User: The target is an S4-like RNA binding protein from Mycoplasmatota, or possibly one domain of it.

Target sequence: MELPIKTESIKISQVLKMCNIVETGGQSKMFLENNVVTINGKRTISKSSKARPGDFIWINDKEVIEIVEVY

Starting nanobody sequence: EVQLVESGGGVVQPGGSLRLSCVASRIISSIKTMAWYRQTPGNQRDWLATIYANDNTLYADSVKGRFTVSRDNAKNTVYLQMNSLRPEDTALYYCRDLWRKYWGQGTLVTVSS

Where does the nanobody sit?

Advisor: It covers the target's opening stretch from Met1 to Lys6, a helical patch from Lys17 to Cys19, and Val70 and Tyr71 at the chain's end. Numbering is sequential along each chain, with no antibody scheme. All structures and binding effects here are computed, not measured.

User: Taking that nanobody as the current lead, would you expect asparagine in place of Trp99 to weaken binding?

Advisor: Yes, much weaker binding is predicted. Trp99 in CDR3 rests against target Met1, whereas this candidate has no reliable pose. This design may depend on that nonpolar contact.

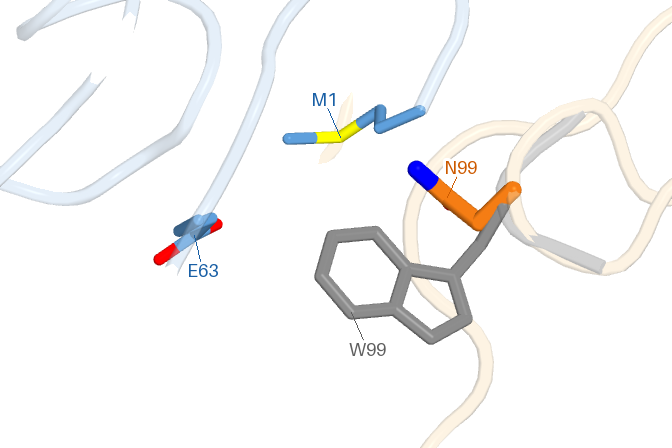
Asparagine in place of Trp99, overlaid on the earlier pose near Met1 and Glu63, with the old side chain gray, the new one orange and target residues blue. These views use one predicted model apiece and draw its polar contacts as dashes; the discussion ignores those that don't recur across predictions.

User: Does leucine in place of Ile31 gain or lose predicted affinity?

Advisor: Neither; predicted affinity holds. Neither side chain at this CDR1 position touches the target steadily. Binder Leu98 picks up contact with target Glu2, without evident benefit, so Ile31 stays.

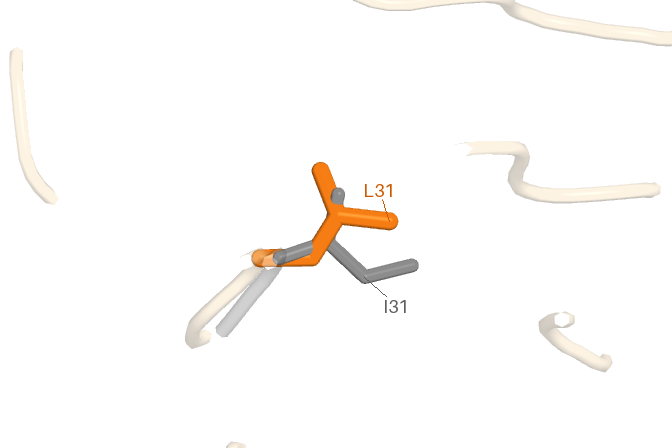
Leucine in place of Ile31, with no target residue near enough to draw.

User: How does arginine in place of Leu58 compare with the current lead?

Advisor: It is predicted to fall far short. Leu58 in CDR2 lies against target Ile5 and Lys6, and arginine leaves the placement uncertain. A long, charged side chain probably replaces that snug hydrophobic fit poorly.

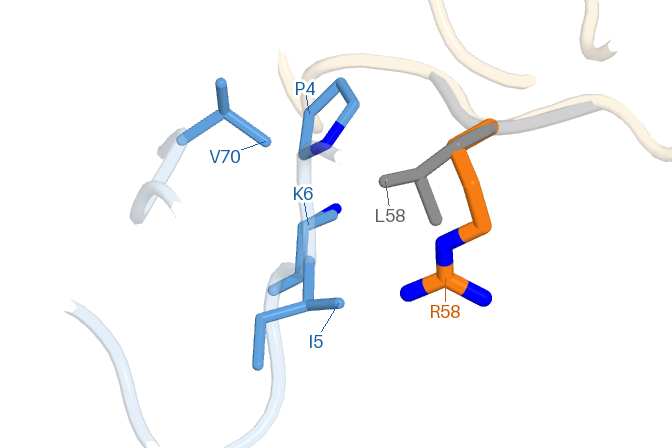
Arginine in place of Leu58, overlaid on the earlier pose near target Pro4, Ile5, Lys6 and Val70.

User: Does tryptophan in place of Thr33 improve or worsen modelled binding?

Advisor: It worsens predicted binding greatly. Thr33 in CDR1 only grazes target Pro4, and no dependable pose emerges with tryptophan. The double ring may be too large for the gap.

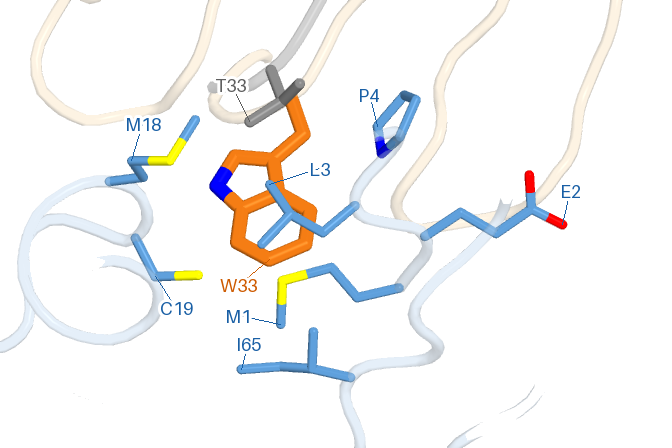
Tryptophan in place of Thr33, with target Met1 to Pro4, Met18 and Cys19.

User: Is the candidate with tyrosine in place of Lys101 expected to bind less well?

Advisor: No, better binding is expected. Lys101 in CDR3 touches target Glu2 and forms a salt bridge with it. Tyrosine gives up the bridge but lies against both Met1 and Glu2 and hydrogen-bonds to the Met1 backbone. That probably outweighs the lost charge pair, especially as binder Arg96 also pairs with Glu2. This candidate becomes the current lead.

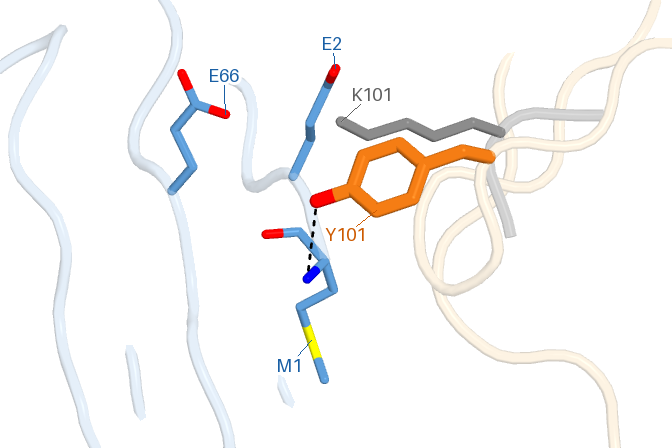
Tyrosine in place of Lys101, with target Met1, Glu2 and Glu66.

User: Is computed affinity gained or lost with aspartate in place of Leu98?

Advisor: A large loss is predicted. Leu98 in CDR3 covers target Pro4 and makes a backbone-to-backbone hydrogen bond with Glu2. The candidate has no convincing pose, plausibly because aspartate removes nonpolar surface and brings a negative charge near Glu2.

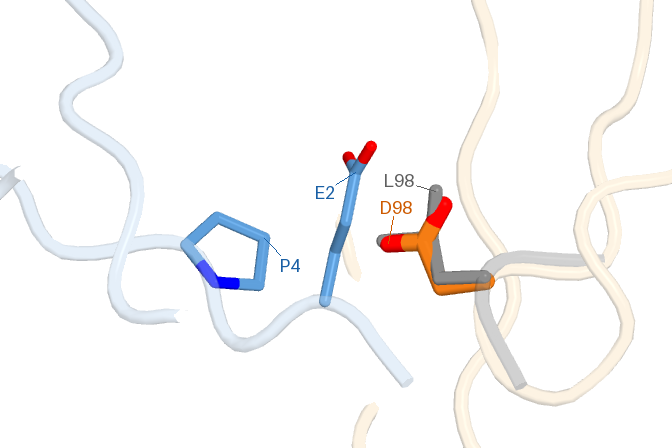
Aspartate in place of Leu98, overlaid on the earlier pose near target Glu2 and Pro4.

User: How does glutamate in place of Leu58 fare?

Advisor: Far worse than the current lead, by prediction. Leucine's fit against target Ile5 and Lys6 gives way to an uncertain pose, although glutamate could in principle pair with lysine. With both charges disfavored, hydrophobic contact seems to matter most here.

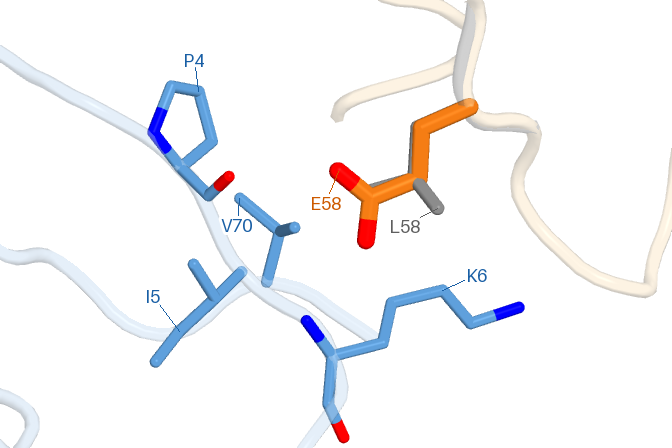
Glutamate in place of Leu58, overlaid on the earlier pose near target Pro4, Ile5, Lys6 and Val70.

User: Does phenylalanine in place of Tyr52 help or hurt?

Advisor: It hurts predicted binding badly. Tyr52 in CDR2 nestles against target Leu3, Pro4 and Met18 and hydrogen-bonds to the Pro4 backbone. Phenylalanine lacks only the hydroxyl yet yields no reliable pose, suggesting that this bond anchors the interface.

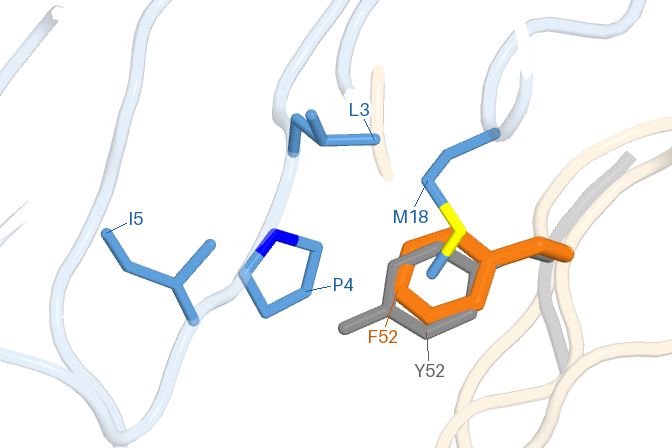
Phenylalanine in place of Tyr52, overlaid on the earlier pose near target Leu3, Pro4, Ile5 and Met18.

User: Is phenylalanine in place of Trp99 predicted to weaken binding?

Advisor: Yes, far weaker binding is predicted. Tryptophan leans on target Met1, while the smaller ring leaves the complex poorly defined. Aromatic character alone seems insufficient in this design.

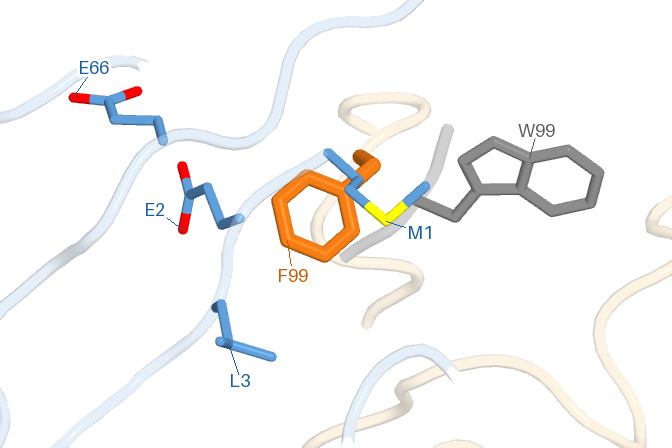
Phenylalanine in place of Trp99, overlaid on the earlier pose near target Met1, Glu2, Leu3 and Glu66.

User: Does tyrosine in place of Thr33 raise or lower the expected affinity?

Advisor: It lowers predicted affinity sharply. Thr33 just brushes target Glu2 in the current lead, and the candidate has no trustworthy pose. Like tryptophan, tyrosine probably crowds the gap.

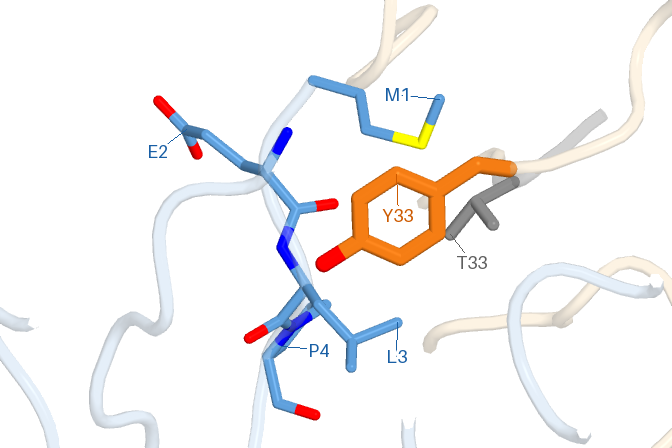
Tyrosine in place of Thr33, overlaid on the earlier pose near target Met1 to Pro4.

User: How do you rate aspartate in place of Asn56?

Advisor: It is predicted to outperform the current lead, and takes over. Asn56 in CDR2 sits against target Met18, whereas aspartate only skims Gln14 and Met18. These lighter contacts do not explain the gain.

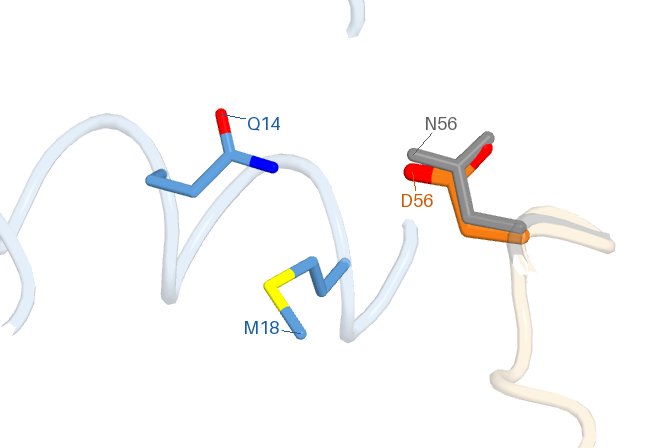
Aspartate in place of Asn56, with target Gln14 and Met18.

User: Is predicted binding better or worse with leucine in place of Tyr52?

Advisor: Much worse, as modelled, with no settled pose. Leucine has neither the ring that meets target Leu3, Pro4 and Met18 nor a hydroxyl for the Pro4 backbone, so hydrophobicity alone appears inadequate.

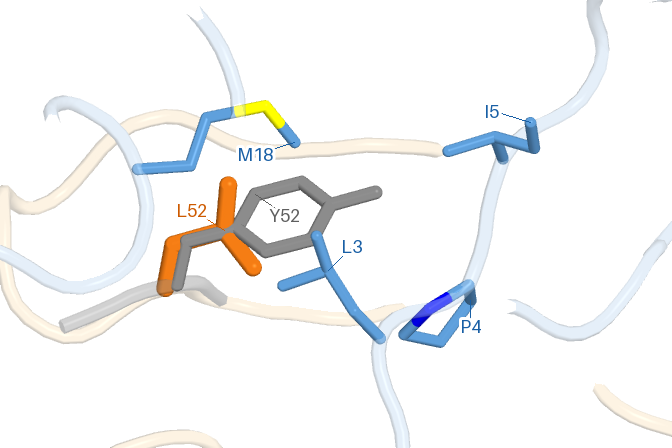
Leucine in place of Tyr52, overlaid on the earlier pose near target Leu3, Pro4, Ile5 and Met18.

User: Would you expect the candidate with isoleucine in place of Tyr101 to bind less well?

Advisor: Yes, weaker binding is expected. Isoleucine still touches target Glu2 but loses both the contact with Met1 and the hydrogen bond to its backbone. That points to Met1 as the source of tyrosine's advantage.

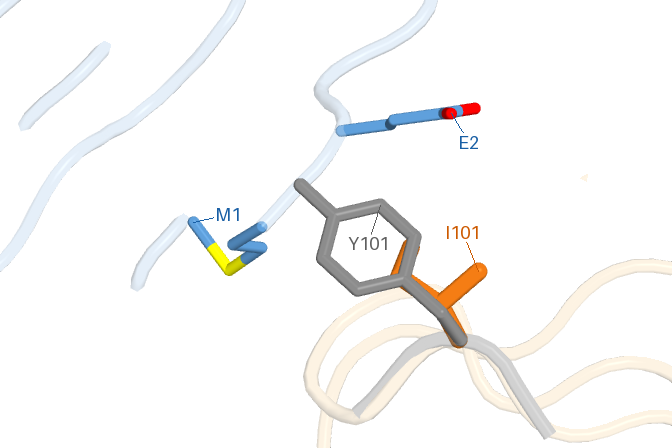
Isoleucine in place of Tyr101, with target Met1 and Glu2.

User: Does modelled affinity rise or fall with isoleucine in place of Leu98?

Advisor: It falls steeply in the prediction. Leucine covers target Pro4 and bonds to Glu2 through the backbone, but its isomer gives no dependable pose. Branching next to the backbone may disturb that close fit.

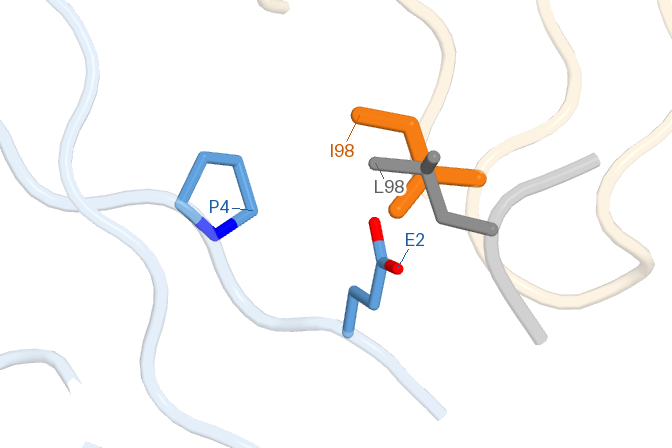
Isoleucine in place of Leu98, with target Glu2 and Pro4.

User: How does phenylalanine in place of Leu98 measure up?

Advisor: It is predicted to do far worse. It keeps the backbone bond to target Glu2 and lies against Glu2 and Pro4, and binder Thr33 gains contact with Pro4. However, binder Thr50 loses target Pro4, Leu58 loses Ile5, and Tyr101 loses its hydrogen bond to Met1. The larger ring seems to fit locally by shifting the rest of the interface.

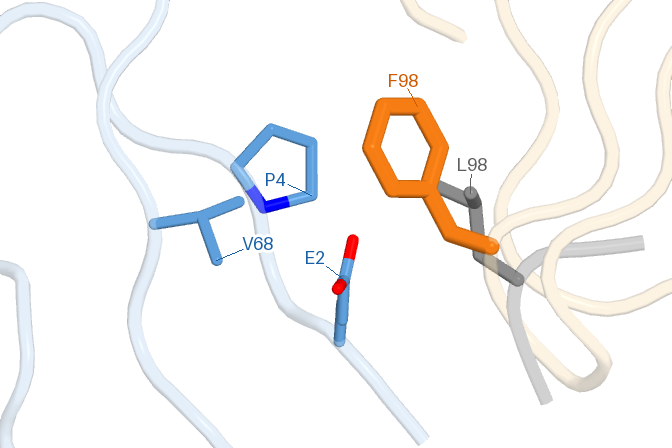
Phenylalanine in place of Leu98, with target Glu2, Pro4 and Val68.

User: Does isoleucine in place of Thr33 improve or worsen computed binding?

Advisor: It improves predicted binding. Threonine hardly reaches target Met1 and Glu2, while isoleucine settles against Met1 and Leu3. It keeps threonine's branched shape and adds nonpolar surface, apparently filling the gap without crowding it. This candidate is now the current lead.

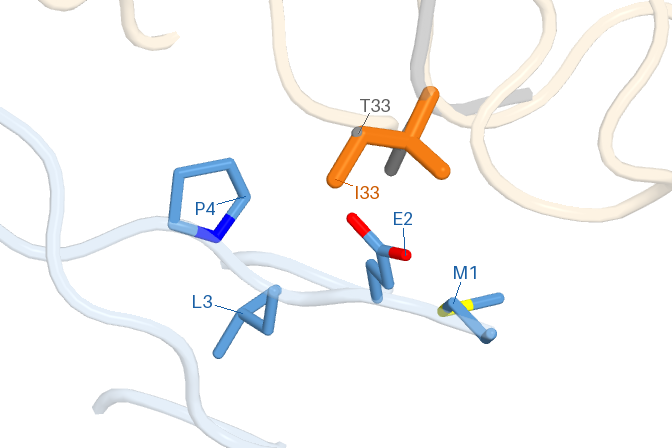
Isoleucine in place of Thr33, with target Met1 to Pro4.

User: In this design, is asparagine in place of Trp99 expected to weaken binding?

Advisor: No, comparable binding is expected, and Trp99 stays. Asparagine touches target Met1, as tryptophan does. The same swap carries a large predicted cost in the starting design, so context matters. Binder Ile33 and Tyr101 now also hold Met1 and may make tryptophan less necessary, though no candidate isolates the cause.

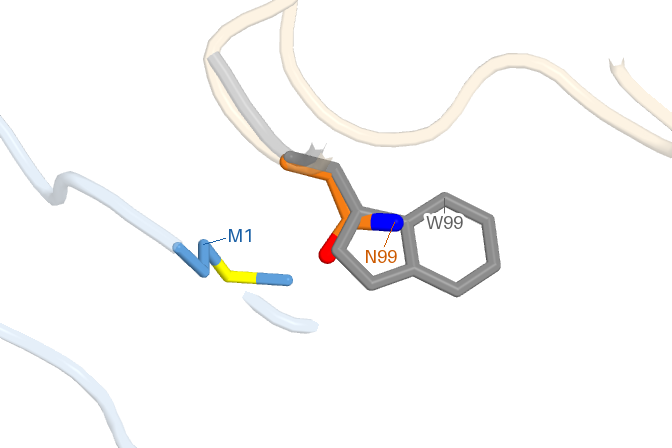
Asparagine in place of Trp99, with target Met1.

User: With Ile33 present, does leucine in place of Tyr52 gain or lose predicted affinity?

Advisor: It again loses heavily in the prediction, with no reliable pose. Tyrosine here touches target Leu3 and Met18 and bonds to the Pro4 backbone. The added packing from Ile33 apparently cannot replace that anchor.

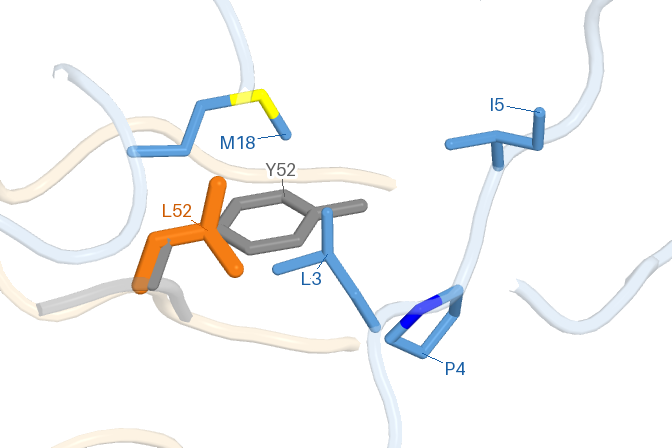
Leucine in place of Tyr52, overlaid on the earlier pose beside target Leu3, Pro4, Ile5 and Met18.

User: How does proline in place of Ile33 compare?

Advisor: It is predicted to trail the current lead by a wide margin. Proline keeps contact with target Met1 but not Leu3. It also restricts the backbone and removes an amide hydrogen, which may distort the binder locally.

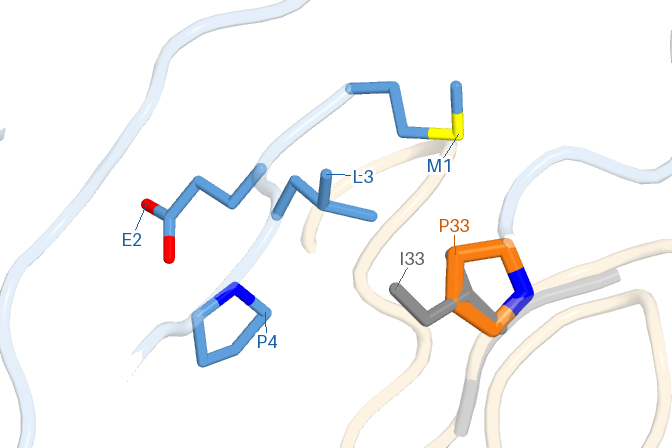
Proline in place of Ile33, with target Met1 to Pro4.

User: Which design is best overall?

Advisor: The one carrying Ile33, Asp56 and Tyr101. It is predicted to bind far better than the starting nanobody, with a confidently modelled interface.

Final sequence: EVQLVESGGGVVQPGGSLRLSCVASRIISSIKIMAWYRQTPGNQRDWLATIYANDDTLYADSVKGRFTVSRDNAKNTVYLQMNSLRPEDTALYYCRDLWRYYWGQGTLVTVSS

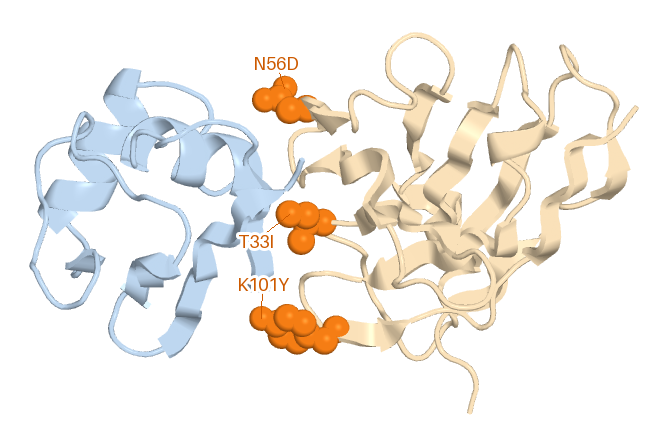
The final complex, with the target pale blue, the binder pale orange and the side chains that differ from the start as orange spheres.

User: What does this target want from a binder?

Advisor: The predictions favor close, well-sized packing along the target's first six residues, secured by hydrogen bonds to its backbone. On the binder, that means tyrosine at 52 to bond with target Pro4, tyrosine at 101 to bond with Met1, isoleucine at 33 against Met1 and Leu3, leucine at 98 over Pro4, and leucine at 58 against Ile5 and Lys6. Aspartate is favored at 56 for unclear reasons. Tryptophan is the safer choice at 99, although asparagine matches it in the improved design.

Other contacts persist but are untested by swaps. Binder Ala53 and Asn54 hydrogen-bond to the target's helix, Trp47 meets Lys6, Val70 and Tyr71, and Asp61 and Arg96 form salt bridges with Lys6 and Glu2, respectively.

The predictions disfavor losing the hydroxyl at 52, either charge at 58, large rings or proline at 33, isoleucine at 101, and aspartate, isoleucine or phenylalanine at 98.